Changing a nanobody against a DUF2442 protein

The target is a DUF2442 domain-containing protein from Acidobacteriota, and the sequence used here may be just one domain of it. The binding site spans short helices, the edge of a strand and a loop near the C-terminus, mixing hydrophobic side chains with polar groups. Every structure and binding outcome here is a computed prediction, with nothing measured in a laboratory.

Target sequence: MIKIIEARALSPYRLYVKFSDGEEGEIDLSALAGQGVFAAWNDPEFFKRVHISSTGRSLEWGNLIDLCADSLYMSLTGQSPQELFPKLAHEGMRA

Starting nanobody: QVQLVESGGGSVQAGGSLRLSCAASGNTAIILVMGWFRQAPGKEREGVAALLPKGGTTYYADSVKGRFTVSLDNAKNTVYLQMNSLKPEDTALYYCAAMGLYSSPSSYGESGFNYWGQGTQVTVSA

In silico complex, binder last:
């Protein structure tokens, strides 16, 4: 499974991230900002306190917000880290 | 919040074509995947096609590969499903669905899609 191995806030609401497969770059989270639980990011010091979860499978802000590694990977790369239709993608054939 | 509205369903004879549309509105910048699902009477709902708006990557079920094409018009926030060489087996209620950037997508398939349209009926007669 893909894991997050580096992450840091660059500015509200941008992050640098690096994944275990070597993909890295900046992700713009401004589309989430101000909505629901993401209103907490209106405090830039809270946004800066992003950290990688103990499993590397999410980014966390306190115990209020987490974002999944797979969602972040798709946001960065435009590619899915796993098969989107696992039942249908296997073998490439339907029985 | 994202809203999805399908259109373009209808009845055609086998061998015919239809184009489905799915207009997305609201906070569309959070959309990571746009997908089409279908459910025939008495069957499980199944994935048909998907597109990742970033990068333009597409995915298809084997049963529709080569006959269906998913595409995106970014200016209109609209995804299309072009269905050619239709068969009676393609008769189903077709749903547009979207996977958004959010806190907990733990899997793919239907459970990973958190926004759904109401569905549009496609009927293919022999």
């Amino acid at each position: 499974m893909i894991k997050i191995i580096e992450a840091r806030a660059l500015s509200p609401y941008r992050l640098y991230v690096k994944f275990s497969d070597g993909e890295e770059g900046e992700i713009d989270l401004s589309a989430l900002a101000g909505q629901g639980v993401f209103a907490a990011w209106n405090d830039p010091e809270f946004f800066k306190r992003v950290h990688i979860s103990s499993t590397g499978r999410s980014l966390e802000w306190g115990n209020l917000i987490d974002l999944c590694a797979d969602s972040l990977y798709m946001s960065l790369t435009g590619q899915s880290p796993q098969e989107l239709f696992p039942k249908l993608a296997h073998e490439g054939m339907r029985a | 919040q994202v809203q999805l509205v399908e259109s373009g369903g209808g009845s055609v004879q086998a061998g015919g074509s239809l184009r489905l549309s799915c207009a997305a509105s609201g906070n569309t910048a959070i959309i990571l995947v746009m997908g089409w699902f279908r459910q025939a009477p008495g069957k499980e709902r199944e994935g048909v096609a998907a597109l990742l708006p970033k990068g333009g990557t597409t995915y298809y079920a084997d049963s529709v590969k080569g006959r269906f094409t998913v595409s995106l018009d970014n200016a209109k926030n609209t995804v299309y499903l072009q269905m050619n060489s239709l068969k009676p087996e393609d008769t189903a209620l077709y749903y547009c669905a979207a996977m958004g950037l959010y806190s907990s997508p733990s899997s793919y398939g239907e459970s990973g899609f958190n926004y759904w349209g109401q569905g549009t009926q496609v009927t293919v007669s022999a």

Residues are numbered sequentially along each chain, without an antibody numbering scheme. At the start, the binder's CDR1 lies against target A31, L32 and the helix carrying S71, M74 and S75. CDR2 covers the end of that helix and the following loop, while CDR3 reaches target C68, D70, S71 and L84. Each mutant makes two changes to the working design, the best-scoring binder so far, and is compared with it.

The first mutant combines A29K in CDR1 with M99R in CDR3, and it scores above the starting nanobody. Binder M99 only grazes target M74, whereas arginine packs against it and hydrogen bonds to target S71. A long side chain with a polar tip plausibly suits these neighbors. Position 29 remains at the fringe, near target A31, and binder Y108 loses its bond to target D70. Both changes enter the working design.

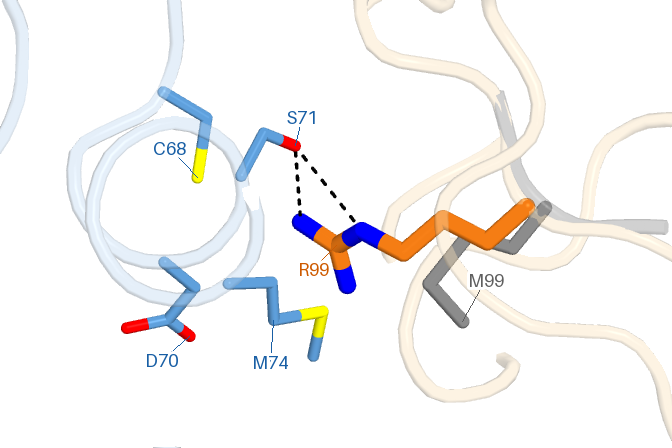
M99R near target S71 and M74, with the old side chain in gray, the new one in orange and target residues in blue. Here and below, any dashes link polar atoms that lie close in one sampled model; the text follows the consensus of the predictions, so the two can differ.

With Y59K in CDR2 and R99N in CDR3, the modelled interaction gets much weaker. Binder Y59 packs against target S80 and bonds to its backbone, but lysine only skims target L84 and F85. Asparagine seems too short to replace arginine at target S71 and M74. The binder shifts, and the mutant is dropped.

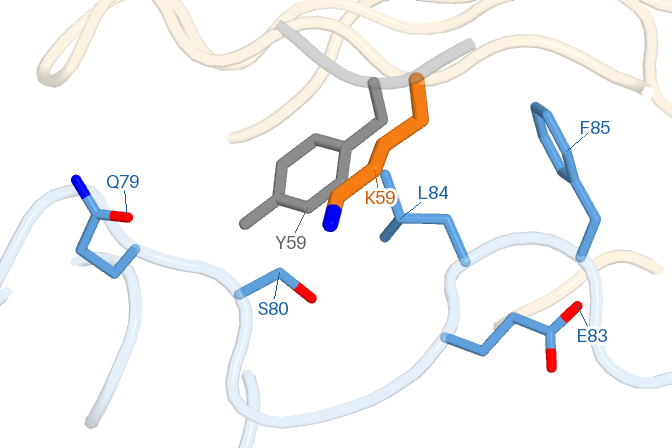
Y59K beside target S80, E83, L84 and F85.

L101S and S111D, both in CDR3, score below the working design. Binder L101 rests on target L32 and S71, and a small, polar serine gives up that packing. Aspartate at 111 also loses the serine's hydrogen bond to the backbone of target L84. Either loss could matter, and neither change is kept.

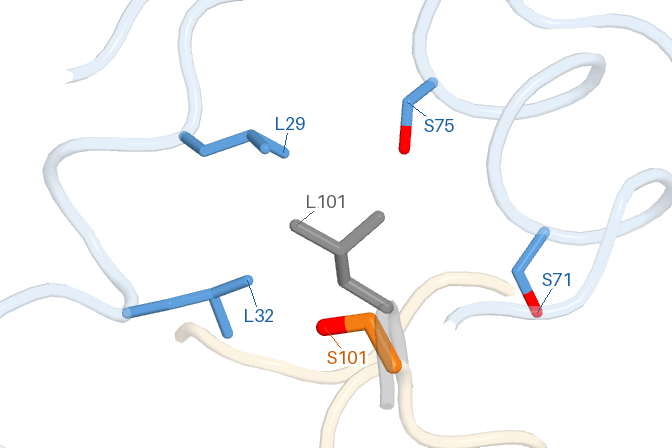
L101S near target L29, L32 and S71.

Pairing V33T in CDR1 with L52Y in CDR2 makes the modelled interaction far weaker. Threonine loses the valine's packing on target M74. Tyrosine retains the leucine's contacts along target M74 and G78 to S80, adding L84 and a bond to the S80 backbone. Yet the binder moves, and its Y59 and S111 lose contacts, so a locally richer interface need not be a better one overall.

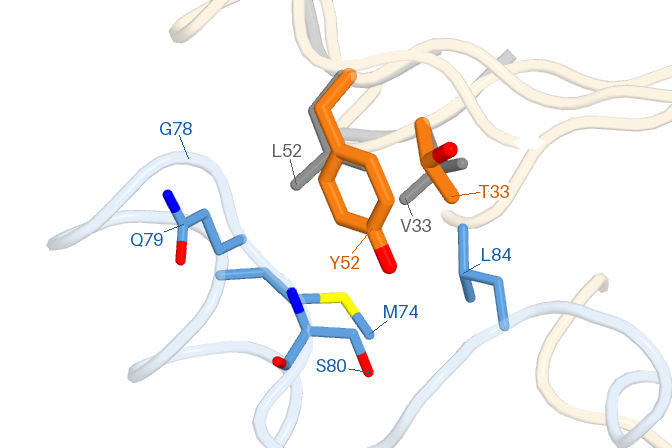
L52Y and V33T around target M74, G78, S80 and L84.

K54Y in CDR2 and Y102H in CDR3 score far below the working design, and no reliable binding pose emerges. Binder K54 normally bonds to the backbone of target S75 and L76, at a helix end where exposed carbonyls generally welcome a positive charge. Binder Y102 packs on target L32, F38 and L67. Losing the lysine's bonds is a plausible cause, but the two effects cannot be separated.

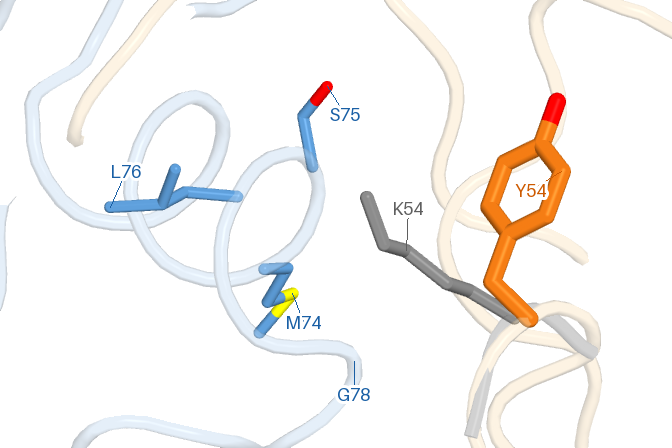
K54Y laid onto the earlier design's pose, near target S75, L76 and G78.

The modelled interaction weakens with G100N and S111K in CDR3. Asparagine, like glycine, only brushes target S71, and lysine gives up the bond to the target L84 backbone, although binder G109 forms one instead. Binder N27 loses its bond to target A31. The contacts offer no clear cause, and the working design stands.

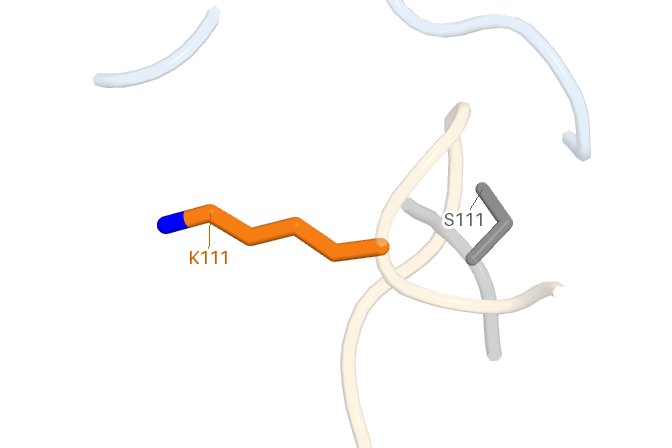
S111K with the old binder laid onto the new pose and no target residue close enough to draw.

Next come Y102E and S111D in CDR3, which together score above the working design. Glutamate keeps the tyrosine's packing on target F38 but gives up L32 and L67, and aspartate again loses the bond to target L84. The contacts do not explain the gain, though evidently neither the ring at 102 nor that bond is indispensable. Both changes are carried forward.

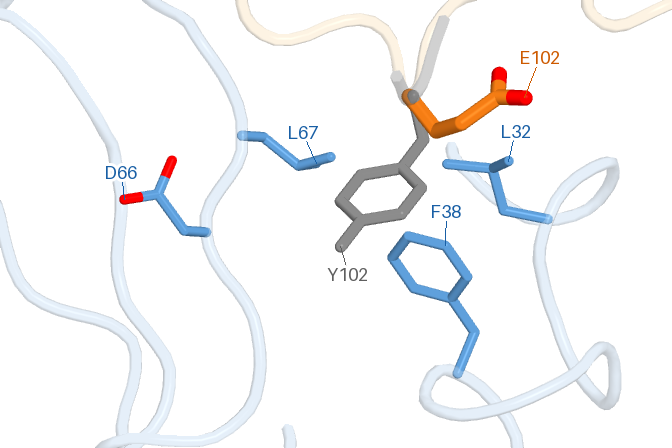
Y102E among target L32, F38, D66 and L67.

When N27F in CDR1 joins R99H in CDR3, the mutant scores far below the working design and has no trustworthy pose. Phenylalanine cannot make the asparagine's hydrogen bonds to target Q35 and the A31 backbone. Histidine lacks the arginine's reach toward target S71 and M74, so two polar anchors are probably lost at once.

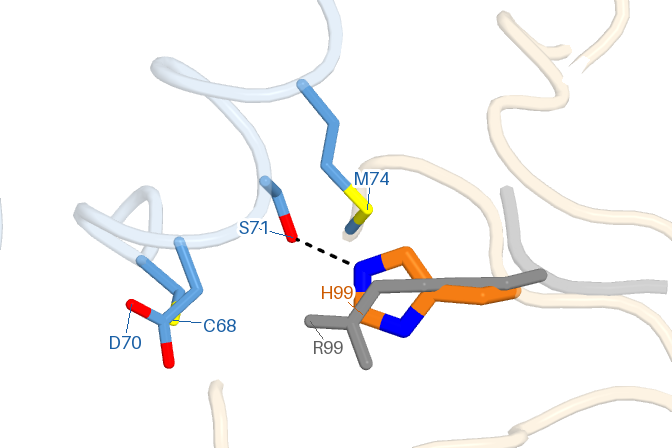
R99H near target D70, S71 and M74.

L32P in CDR1 with Y108S in CDR3 gives a weaker modelled interaction. Binder L32 lies across target S71, M74 and S75; proline loses S75 and also restricts the loop's backbone. The pose shifts, and binder L101 leaves target L32. Neither residue at 108 makes a lasting contact, so the proline is the likelier, though unproven, cause.

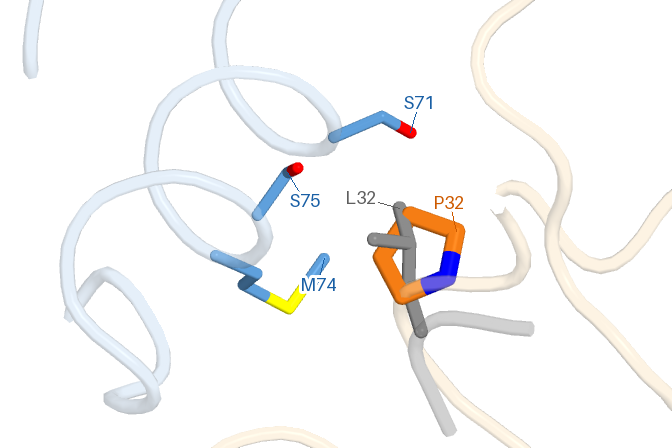
L32P against target S71, M74 and S75.

A mutant carrying L101S and S106P in CDR3 scores far below the working design, with no dependable pose. Serine again removes the hydrophobic side chain facing target L32 and S71. Binder S106 has no stable contact to lose, but proline there might distort the loop.

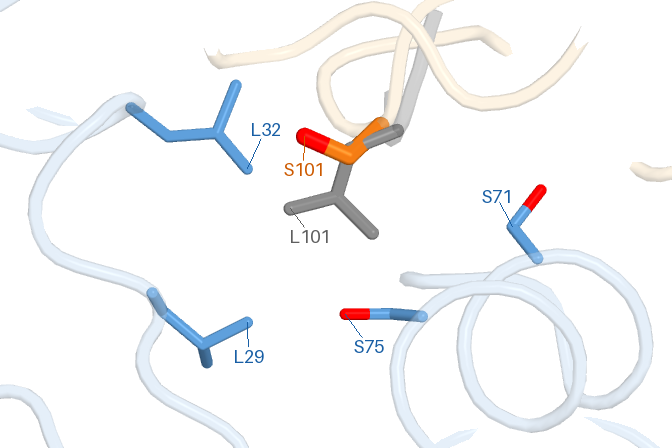
L101S laid onto the earlier design's pose, near target L29, L32 and S71.

L32Y in CDR1 and T57S in CDR2 weaken the modelled interaction greatly. Tyrosine keeps the leucine's contacts with target M74 and S75 but loses S71, while position 57 stays peripheral, near target G78 and Q79. The binder shifts and its E102 leaves target F38, suggesting that the ring fits this helix face poorly.

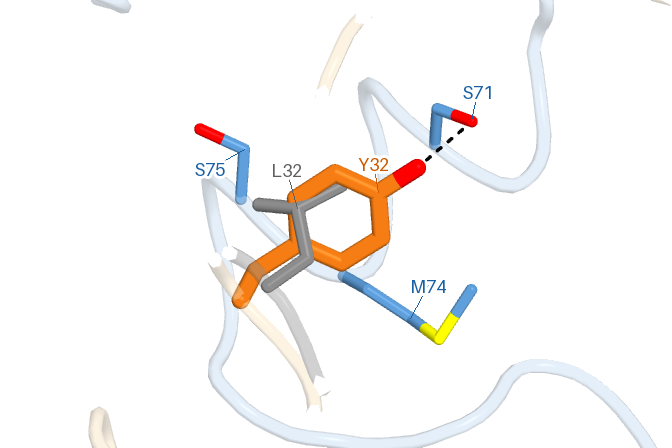
L32Y against target S71, M74 and S75.

Combining L32A in CDR1 with R99P in CDR3 scores far below the working design and leaves the pose unresolved. Alanine offers little of the leucine's packing surface, and proline cannot supply the arginine's hydrogen bond. Both changes strip side chains from the same patch, target S71 and M74.

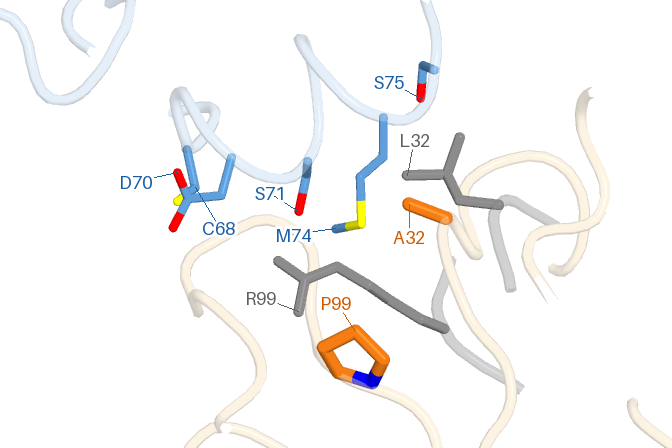
L32A and R99P facing target S71, M74 and S75.

With L101Q and Y108K in CDR3, the modelled interaction gets weaker. Glutamine still packs on target L32 but loses S71, and position 108 remains without a firm contact. The binder shifts, its S103 replacing E102 at target F38. As with serine, a polar residue may be a poor match for the leucine-rich surface facing position 101.

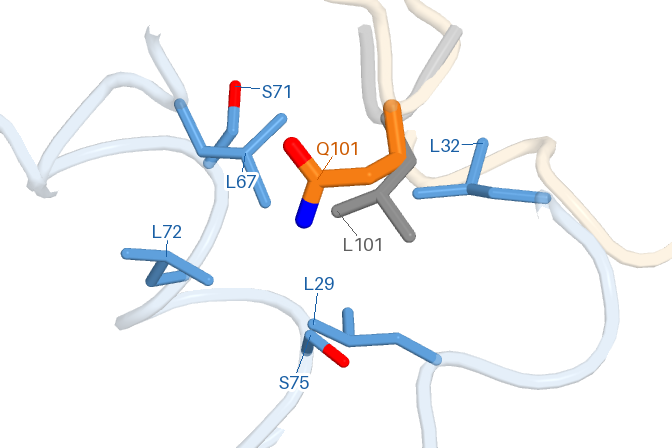
L101Q among target L29, L32, S71 and L72.

V33W in CDR1 and S103F in CDR3 score well below the working design, a large drop. Tryptophan adds target L84 to the valine's contact with M74, while phenylalanine, replacing an unengaged serine, only skims target D66 to C68 and S71. The binder moves, its L32 leaving target M74 and its L52 leaving G78. The added bulk may crowd out existing packing.

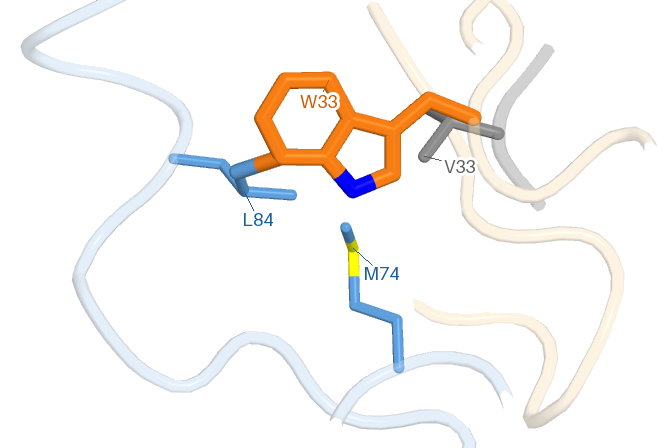
V33W beside target M74 and L84.

For I30V in CDR1 and Y59D in CDR2, the modelled interaction gets stronger. Valine preserves the isoleucine's packing on target A31 and L32. Aspartate trades the tyrosine's contact with target S80 for L84, and binder V33, A50 and L52 now pack on L84 as well. Removing the ring may let that target leucine settle against the nanobody, though the valine could also contribute. Both changes join the working design.

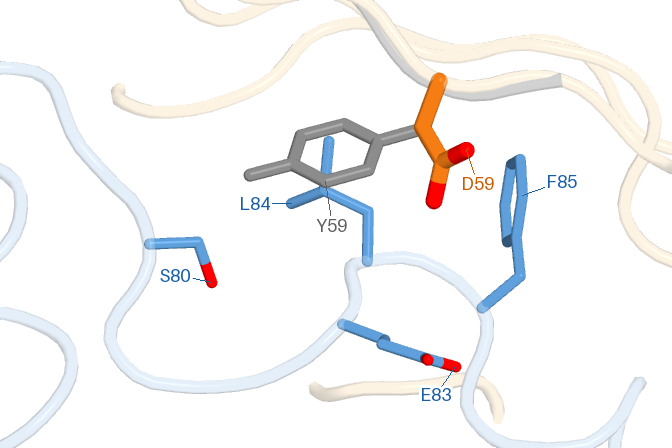
Y59D near target S80, E83, L84 and F85.

S103F and S107E in CDR3 score about level with the working design, which stays as it is. Phenylalanine, like serine, only grazes target C68 and S71, and position 107 holds no contact either way. This tolerance hints that tryptophan was the main difficulty in the earlier S103F mutant.

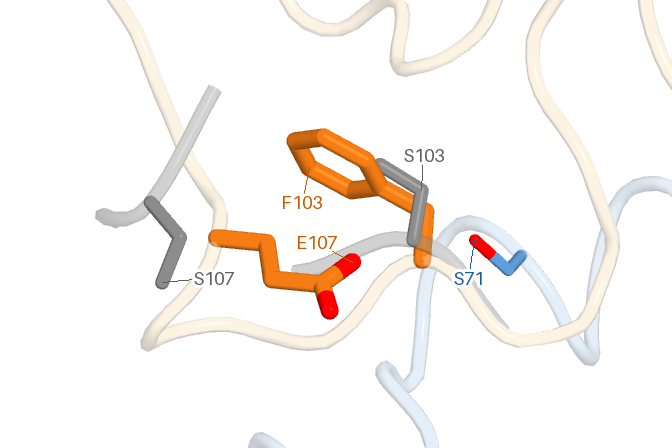
S103F and S107E, with target S71.

P53V in CDR2 together with L101I in CDR3 scores above the working design. Position 53 has no persistent contact before or after. Binder L101 by now touches target L29, L32 and S71, and isoleucine keeps only L29, while binder R99 loses its packing on target M74. These contacts do not account for the gain, which might instead reflect loop shape. Both changes are kept.

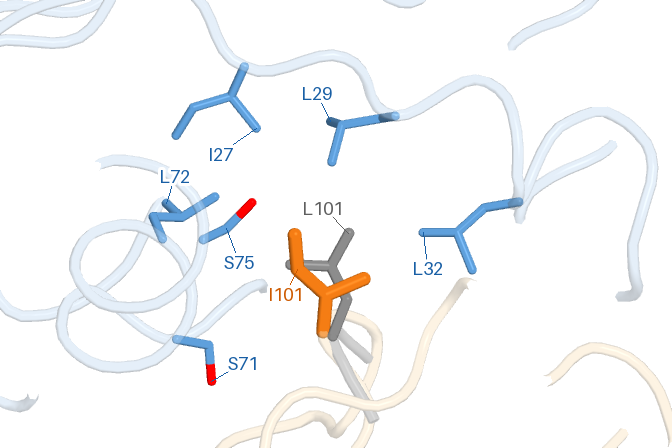
L101I among target I27, L29, L32 and S71.

D59Y in CDR2 and R99M in CDR3 restore two starting residues, and the modelled interaction becomes much weaker. In the working design, binder D59 packs on target L84 and F85, bonds to the L84 backbone and forms a salt bridge with K87, despite the like charge of nearby E83. Tyrosine loses those polar links and lies against target F85 and L88 to H90. Methionine packs on target F85 in place of the arginine's bond to S71. The pose shifts, and binder A50 and L52 lose target L84. Both reversals are discarded.

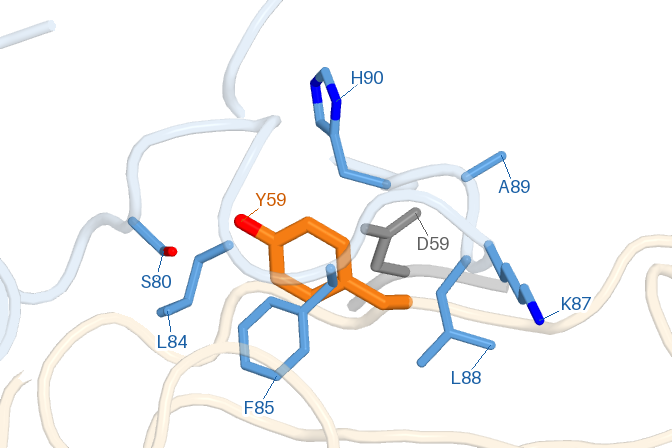
D59Y near target L84, F85, K87 and H90.

The best design overall carries A29K, I30V, P53V, Y59D, M99R, L101I, Y102E and S111D. It scores far above the starting nanobody, and its interface is predicted with confidence.

Final nanobody: QVQLVESGGGSVQAGGSLRLSCAASGNTKVILVMGWFRQAPGKEREGVAALLVKGGTTDYADSVKGRFTVSLDNAKNTVYLQMNSLKPEDTALYYCAARGIESSPSSYGEDGFNYWGQGTQVTVSA

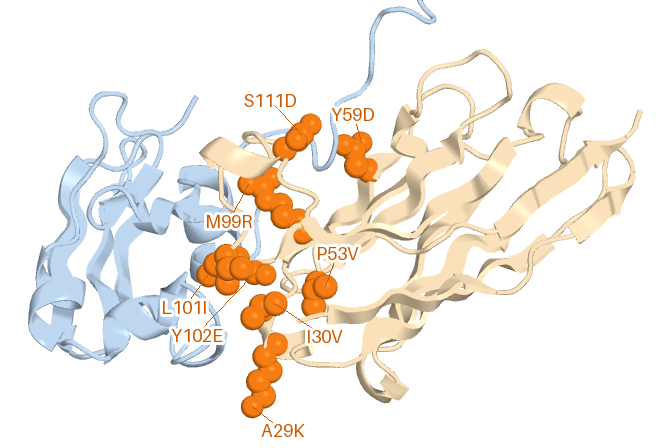
The final complex, with the target in pale blue, the binder in pale orange and side chains that differ from the start as orange spheres.

Since the changes come in pairs, preferences at single positions are inferences. At the central helix, the predictions favor medium-sized aliphatic side chains at binder 32, 33 and 52 around target M74, with arginine at 99 bonding to target S71. On either side, they favor keeping binder N27 for target A31 and Q35, and binder K54 for the backbone of target S75 and L76. Binder 101 does best as a branched hydrophobic residue near target L29, and glutamate at 102 can stand in for tyrosine at target F38. At the C-terminal loop, the favored arrangement has binder D59 pairing with target K87 while binder A50 and L52 pack on target L84. The final model also links binder S104 and S106 to target D66, and binder E110 to target R57.

The predictions argue against large rings at binder 32, 33, 52 or 54, shrinking 32, putting a polar residue at 101 or a lysine at 59, and replacing the arginine at 99. Extra contacts appear to be of little use against this target when they push the nanobody out of its pose.